Designing an antibody against a phage XRE family regulator

Arginine and lysine pose a double problem for a binder: their charged tips need water or a polar partner, while their long stems can pack against nonpolar groups. The site considered here, on an XRE family transcriptional regulator from an unclassified Caudoviricetes phage, mixes several of them with hydrophobic and polar side chains.

Target sequence: MTKKHNIKIELEEMMWKRRIKSVNQLSKMTGLARTTITRILKGEAEQISFETLEKLCDVLQCDVADLIVRRKDEVS

Starting antibody Fv: VH: EVQLVESGGGLVKPGGSLKLSCAASGFTSKFNWMSWVRQSPEKRLEWVATIFSGAGITYYPDSVKGRFTISRDNAKNTLYLQMSSLRSDDTAIYYCTRFDIKDPDKEYWGQGTILTVSS VL: DIVVTQSPKFMSTSAGDRVSITCKARQDVNGFLNWYQQKPGQSPKLLIYRASTRQTGVPDRFTGSGSGTDFTLTISSVQSEDVADYFCQQDYTDTLTFGAGTKLELK

Modelled complex:
Amino acid sequence: MTKKHNIKIELEEMMWKRRIKSVNQLSKMTGLARTTITRILKGEAEQISFETLEKLCDVLQCDVADLIVRRKDEVS
Amino acid sequence: EVQLVESGGGLVKPGGSLKLSCAASGFTSKFNWMSWVRQSPEKRLEWVATIFSGAGITYYPDSVKGRFTISRDNAKNTLYLQMSSLRSDDTAIYYCTRFDIKDPDKEYWGQGTILTVSS
Amino acid sequence: DIVVTQSPKFMSTSAGDRVSITCKARQDVNGFLNWYQQKPGQSPKLLIYRASTRQTGVPDRFTGSGSGTDFTLTISSVQSEDVADYFCQQDYTDTLTFGAGTKLELK
Repeated sequence: MTKKHNIKIELEEMMWKRRIKSVNQLSKMTGLARTTITRILKGEAEQISFETLEKLCDVLQCDVADLIVRRKDEVS
Repeated sequence: EVQLVESGGGLVKPGGSLKLSCAASGFTSKFNWMSWVRQSPEKRLEWVATIFSGAGITYYPDSVKGRFTISRDNAKNTLYLQMSSLRSDDTAIYYCTRFDIKDPDKEYWGQGTILTVSS
Repeated sequence: DIVVTQSPKFMSTSAGDRVSITCKARQDVNGFLNWYQQKPGQSPKLLIYRASTRQTGVPDRFTGSGSGTDFTLTISSVQSEDVADYFCQQDYTDTLTFGAGTKLELK
């Protein structure tokens, strides 16, 4: 798969920080489909709806900026 | 300033029922996990029920599934454990526990309430 | 259910000593392994969660380590207030399980 951008969704790390152990658990907590969560975790999601972002941020108790990050080169 | 206080324990005959309560005070987080954990007279710890505040998600081990029901009353800020078909091996101290999703490095335990199941 | 097995069951040591308690899970728990301390007459208290993260207020002489199936709680210099029972617990699955406990005493 060819890399197109340096933007990623830090979902796995946020789940870890919140003691959320599985896709199944997060799916039940958010009401999102397991396949939606799995695609995000695998880096296969090219798009994410505002509704999905709202559900994730609400349950994970975080801001959108904690989830969607741009990875910079190691300069600064 | 935060506190968990269990109550409702007592002496019950086998086959009986009892409802435990856990009053939570000083907590402000919307999303949290609350659980009941019991400790036998032999000091063995066993988890017996969990509930998530944001949705009606509950979990139970097979040892109590179908006999115990965890629930909560948000207006009273109170957690419950409804127990039925009690057995002698349900005799234990029952602890209420909580952690808030936003602050998972703080887990709180109450002081426990004693259930004795004996003929 | 993932059985977790603690050793030793009993430990007698001197103040200032370094001690280690081990916990072995029958299956990989992906780092979701917690340690609890229970002093006489008190409820259990979380010390370490996710294998190595200390709960707020826990002294840094308590260190959790390990991964996969093998985990260790180390107390680098035992104090008199550390006399307690210690339990490991996995919360990787929906069915949480505790170890049988380790009793720590001072000589």

No binding was measured, so every structure and outcome here is a computed prediction. Antibody residues carry a VH or VL label and are numbered sequentially along each chain; unlabelled residues belong to the target. Each mutant is made from, and compared with, the current lead, which at first is the starting design.

VH F52 rests against M29, and VL L96 grazes K21. What happens to affinity when VH F52→M and VL L96→F are introduced?

Result: Predicted affinity falls sharply. The mutant cannot be placed reliably on the target, so no contacts explain the loss.

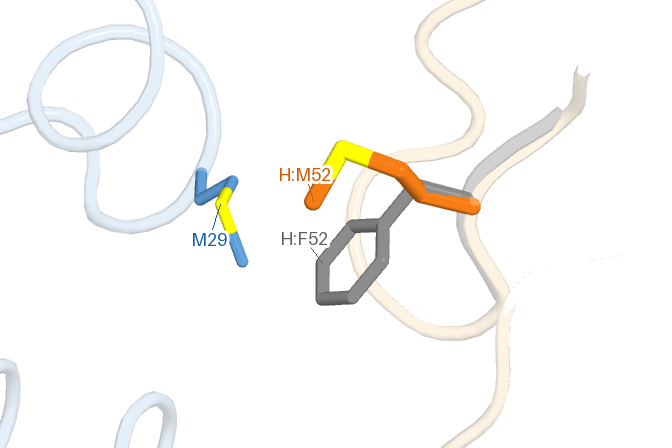
VH F52→M near M29, overlaid on the lead's pose, with the old side chain gray, the new one orange and the target blue. Only one of the repeated predictions is pictured each time, with dashes for its possible hydrogen bonds; the text goes by what most predictions agree on, which may be fewer bonds.

VH K102 lies against Q61. Could VH K102→I, together with VH F52→Y at the M29 contact, cost the binder some grip?

Result: Yes, the modelled grip loosens greatly. Again no trustworthy pose emerges, and either change could be responsible.

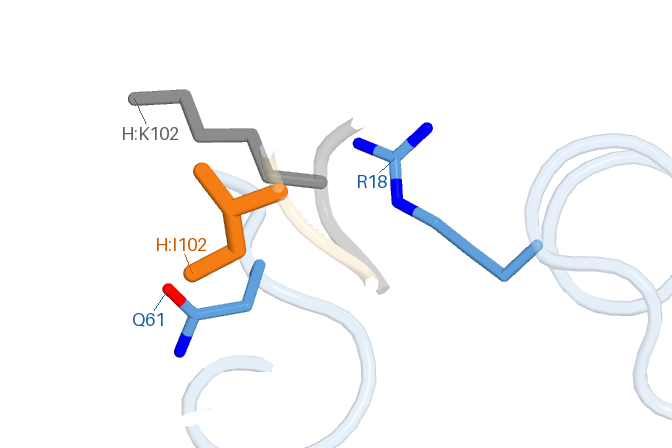
VH K102→I near R18 and Q61, overlaid on the lead's pose.

The framework residue VL Y49 leans on R19, while VL Y92 brushes K21. Could VL Y49→E and VL Y92→S weaken the interaction?

Result: Yes, they are predicted to weaken it considerably. VL E49 forms a salt bridge with R19, and VL S92 stays marginal, but packing is lost between VH P104 and R19, and between VH I101 and both L60 and Q61. The charge pair may not repay that loss.

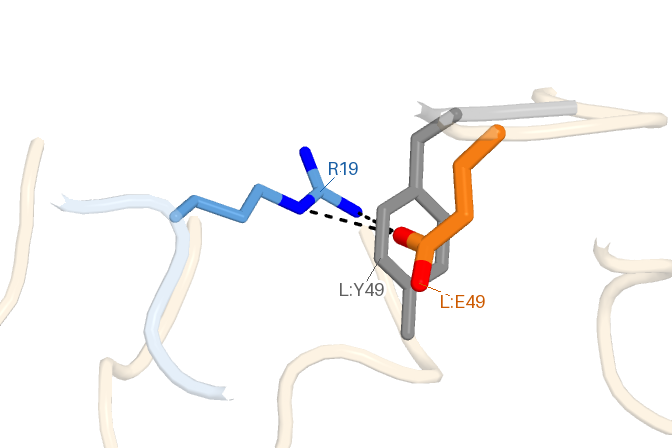
VL Y49→E beside R19.

VH F31, in CDR-H1, covers D58, V59 and Q61. Is binding diminished when VH F31→Y is combined with VL Y92→K at the edge of K21?

Result: No; predicted binding is enhanced, and this becomes the current lead. VH Y31 trades the V59 contact for a hydrogen bond to D58, while VL K92 only skims K21. The new hydroxyl plausibly helps, though it is not tested alone. The gain comes despite VH I101 leaving L60 and Q61, and VL D94 losing its salt bridge to K21.

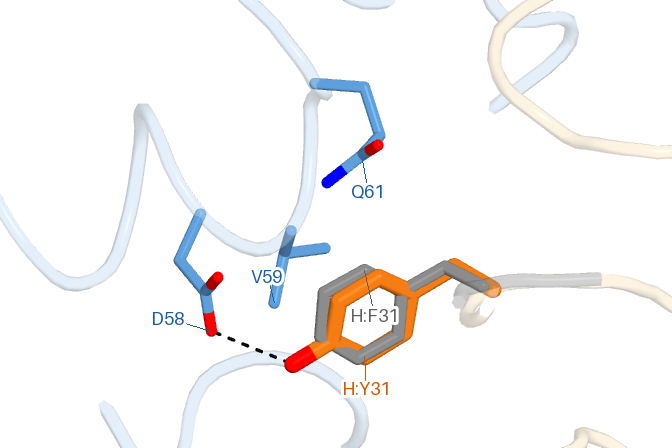
VH F31→Y with D58, V59 and Q61.

VH Y31 now bonds to D58, while VH F52 meets M29, VH F99 meets R19 and VH K102 meets Q61. True or false: VH Y31→L, VH F52→Y, VH F99→Q and VH K102→I would cost some binding.

Result: True, much of the predicted binding is lost. VH L31 touches V59 and Q61 but not D58, and the other three keep their partners. Losing the hydrogen bond and two aromatic rings may be the cost.

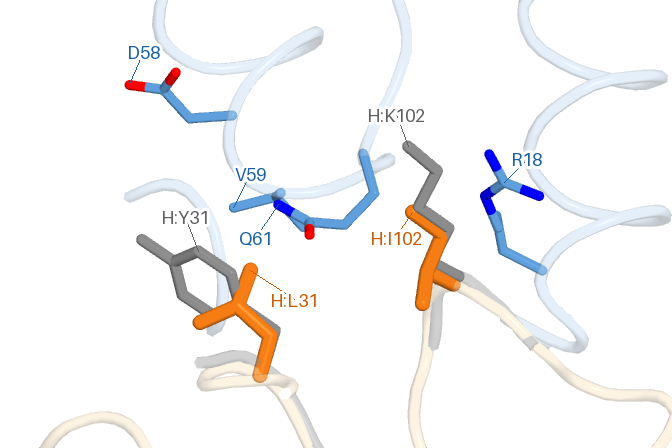
VH Y31→L and VH K102→I with R18, D58, V59 and Q61.

VL R50 hydrogen-bonds to the W16 backbone, VL D91 pairs with R19, VH I101 touches R18 and VH F52 touches M29. What happens to affinity with VH F52→R, VH I101→F, VL R50→I and VL D91→L?

Result: Computed affinity falls steeply, with no dependable pose. The hydrophobic VL replacements cannot make those polar side-chain bonds, which is one possible cause.

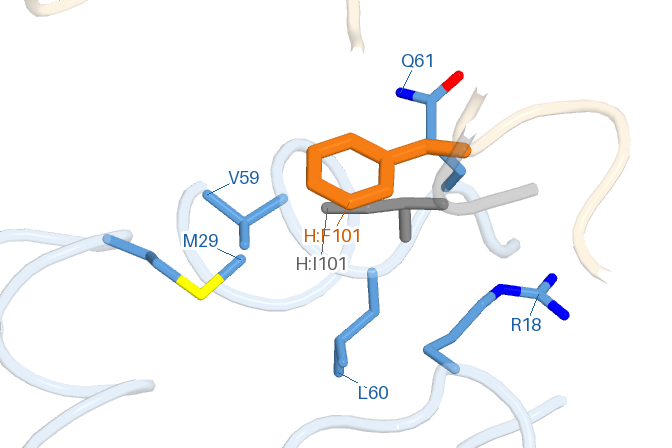
VH I101→F among R18, M29, V59, L60 and Q61, overlaid on the lead's pose.

VH F99 presses on R19, and VL D91 combines its R19 salt bridge with a backbone hydrogen bond to K21. Could VH F99→Y and VL D91→E loosen the grip?

Result: No, the modelled grip tightens, and both changes join the current lead. Those contacts persist, and VH I101 regains L60 and Q61. Keeping the ring and the charge while adjusting their reach may improve the fit.

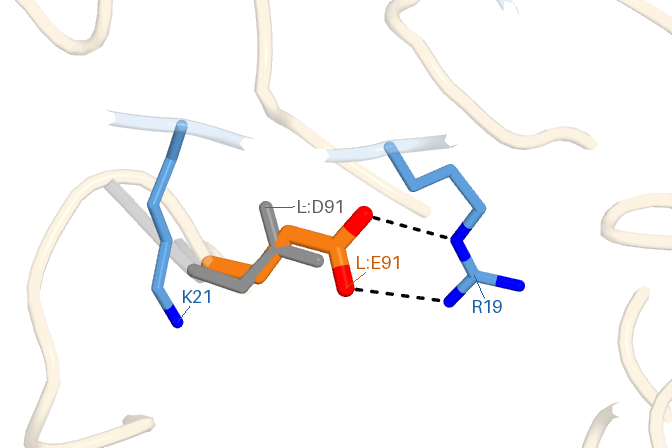
VL D91→E with R19 and K21.

In CDR-H3, VH Y99 lies against R19 and VH E107 forms a salt bridge with it. Could VH Y99→Q and VH E107→K weaken the interaction?

Result: Yes, a large weakening is predicted. VH Q99 hardly reaches R19, VL F32 loses touch with it, and both VH K107 and VL R50 put positive charge close by. Repulsion probably compounds the lost packing.

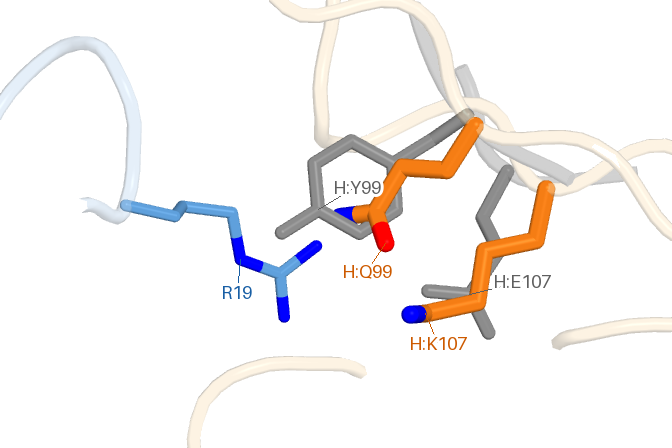
VH Y99→Q and VH E107→K around R19.

VH I57 touches K28 and M29, and VH I101 touches R18, M29, L60 and Q61; VH G54 and VH T58 make no consistent contact. Is binding diminished with VH G54→P, VH I57→V, VH T58→I and VH I101→V?

Result: No; computed binding is enhanced, and all four enter the current lead. The valines keep those contacts, except that VH V101 leaves M29, which VH A55 now meets. VH P54 and VH I58 still have no steady partner, but might help shape CDR-H2.

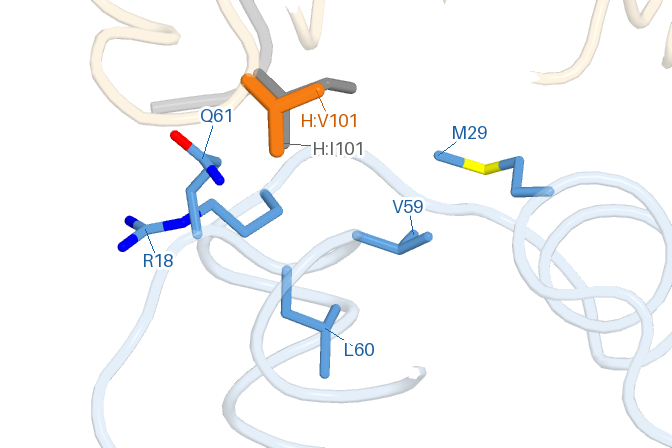
VH I101→V among R18, M29, V59, L60 and Q61.

In this lead VH Y31 covers D58, V59 and Q61 without its earlier hydrogen bond, and VH V57 spans K28 and M29. True or false: VH Y31→L and VH V57→W would cost some binding.

Result: True, and the predicted loss is large. VH L31 keeps only Q61, VH W57 keeps only K28, and VH A55 leaves M29. Leucine may cover too little surface, and tryptophan may be too bulky.

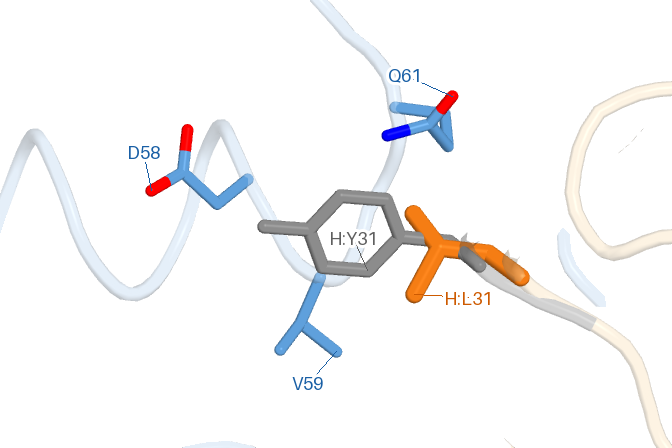
VH Y31→L with D58, V59 and Q61.

VH Y99 flanks R19, and VH K102 contacts Q61. What happens to affinity with VH Y99→E and VH K102→R?

Result: Predicted affinity drops sharply. VH E99 gains a salt bridge to R19 and VH R102 bonds to the Q61 backbone, but the new arginine also sits near R18. That repulsion, the missing ring or the cost of stripping water from glutamate could outweigh the new bonds.

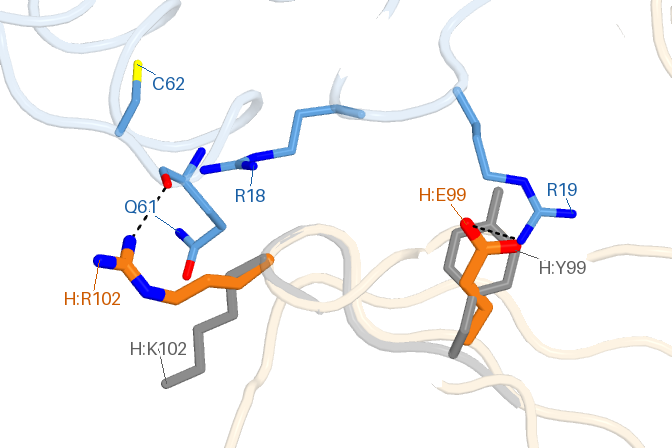
VH K102→R and VH Y99→E with R18, R19, Q61 and C62.

VL F32 lies across W16, R19, I20 and K21, and VL R50 touches R19 while bonding to the W16 and K17 backbones. VL T93 grazes K21, and VH V57 meets K28 and M29. Could VH V57→E, VL F32→W, VL R50→L and VL T93→E cost some grip?

Result: Yes, the modelled grip loosens markedly. VL W32 keeps its partners and VL E93 stays peripheral, but VL L50 merely rests on W16, and VH E57 and VH A55 both miss M29. The lost backbone bonds and methionine packing are plausible causes.

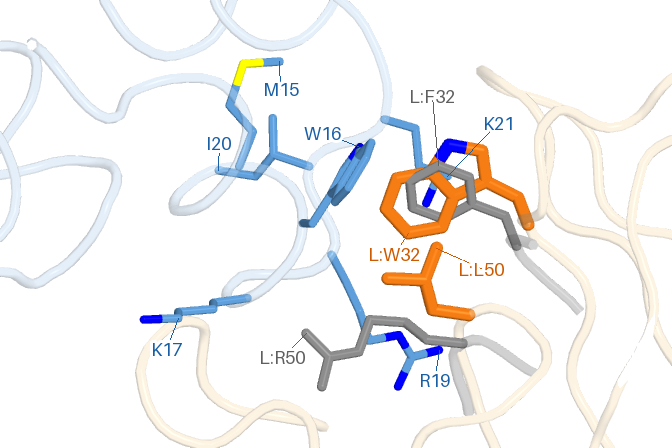
VL F32→W and VL R50→L with W16, K17, R19, I20 and K21.

VH P104 and VL Y49 both touch R19, the proline also bonding to it through its backbone. VH V101 meets R18, L60 and Q61, and VH Y59 skims Q25 and K28. Could VH Y59→F, VH V101→S, VH P104→L and VL Y49→E weaken the interaction?

Result: Yes, it is expected to weaken greatly. VH F59 settles on K28 and VL E49 pairs with R19, but VH S101 keeps only R18, and VH L104 shifts from R19 to K17 and R18. Once more, an added salt bridge seems unable to offset lost contacts.

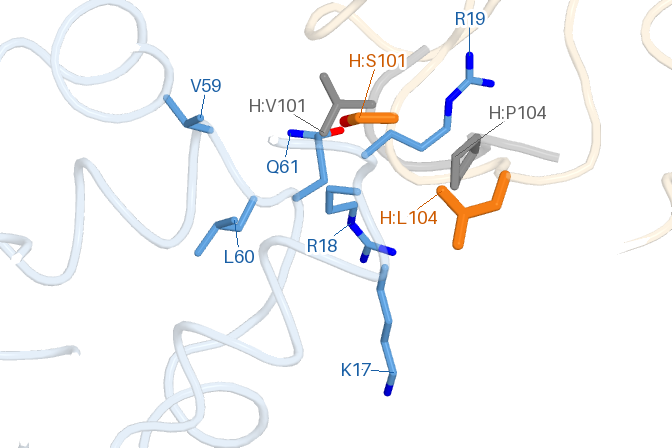
VH V101→S and VH P104→L with K17, R18, R19, L60 and Q61.

VH W33 covers Q25 and M29, and VL Y49 borders R19. Is binding diminished with VH W33→Y and VL Y49→F?

Result: Yes, predicted binding is diminished. VL F49 still meets R19, but VH Y33 misses Q25 and VH V57 loses M29. The smaller VH ring may be responsible, though the missing VL hydroxyl could also matter.

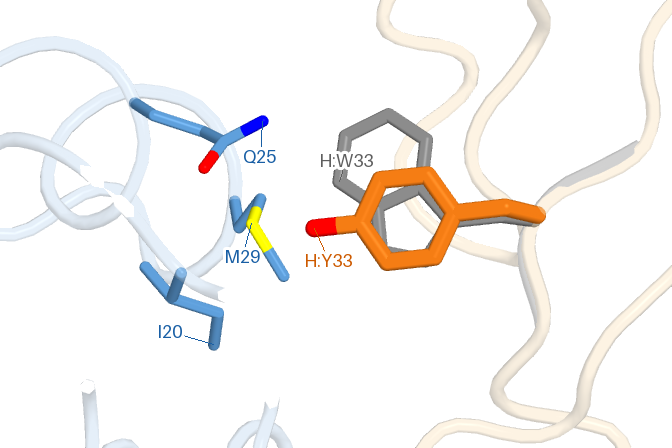
VH W33→Y with I20, Q25 and M29.

VH Y59 sits at the fringe of Q25 and K28, and VH V101 nestles against R18, L60 and Q61. True or false: VH Y59→R and VH V101→I would cost some binding.

Result: True, computed binding suffers heavily. VH R59 brings its positive charge up to K28, and VH I101 misses L60. Since earlier leads carry this isoleucine, repulsion is the likelier explanation, though neither change is isolated.

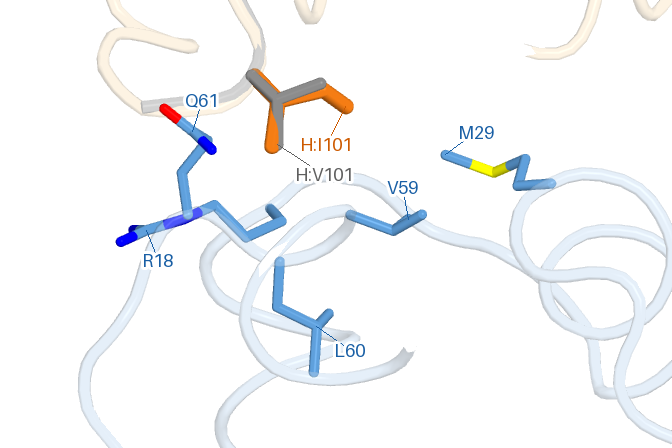
VH V101→I among R18, M29, V59, L60 and Q61.

VH Y31 lies over D58, V59 and Q61, and VL N30 brushes W16. What happens to affinity with VH Y31→R and VL N30→T?

Result: Predicted affinity falls. VH R31 forms a salt bridge with D58 and keeps Q61 but loses V59, while VL T30 has no lasting contact. A broad ring may suit this patch better than a matching charge.

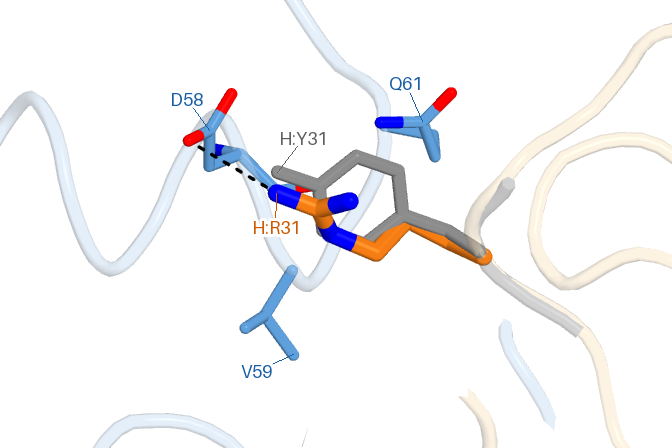
VH Y31→R with D58, V59 and Q61.

The best design is therefore the current lead, carrying VH F31→Y, VH G54→P, VH I57→V, VH T58→I, VH F99→Y, VH I101→V, VL D91→E and VL Y92→K. It is predicted to bind far better than the start, with a confidently modelled interface.

Final sequence: VH: EVQLVESGGGLVKPGGSLKLSCAASGFTSKYNWMSWVRQSPEKRLEWVATIFSPAGVIYYPDSVKGRFTISRDNAKNTLYLQMSSLRSDDTAIYYCTRYDVKDPDKEYWGQGTILTVSS VL: DIVVTQSPKFMSTSAGDRVSITCKARQDVNGFLNWYQQKPGQSPKLLIYRASTRQTGVPDRFTGSGSGTDFTLTISSVQSEDVADYFCQQEKTDTLTFGAGTKLELK

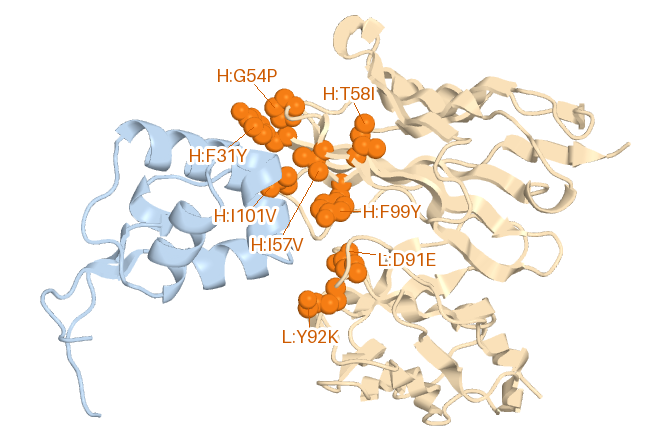
The final complex, with the target pale blue, the binder pale orange and side chains that differ from the start as orange spheres.

Because every mutant combines changes, preferences at single positions remain inferences. The predictions favor surrounding R19 with both packing and charge: aromatic rings at VH 99, VL 32 and VL 49, proline at VH 104, and acids at VH 107 and VL 91. Next door, VL R50 holds the backbone of W16 and K17. Around M29 they favor the rings of VH W33 and VH F52 with the compact VH A55 and VH V57. Tyrosine suits VH 31, over D58, V59 and Q61, and a small hydrophobic residue suits VH 101, against R18, L60 and Q61.

The predictions argue against adding positive charge near R18, R19 or K28, against uncovering M29, and against giving up an aromatic contact to gain a salt bridge. They favor modest adjustments that preserve the chemistry of each main contact.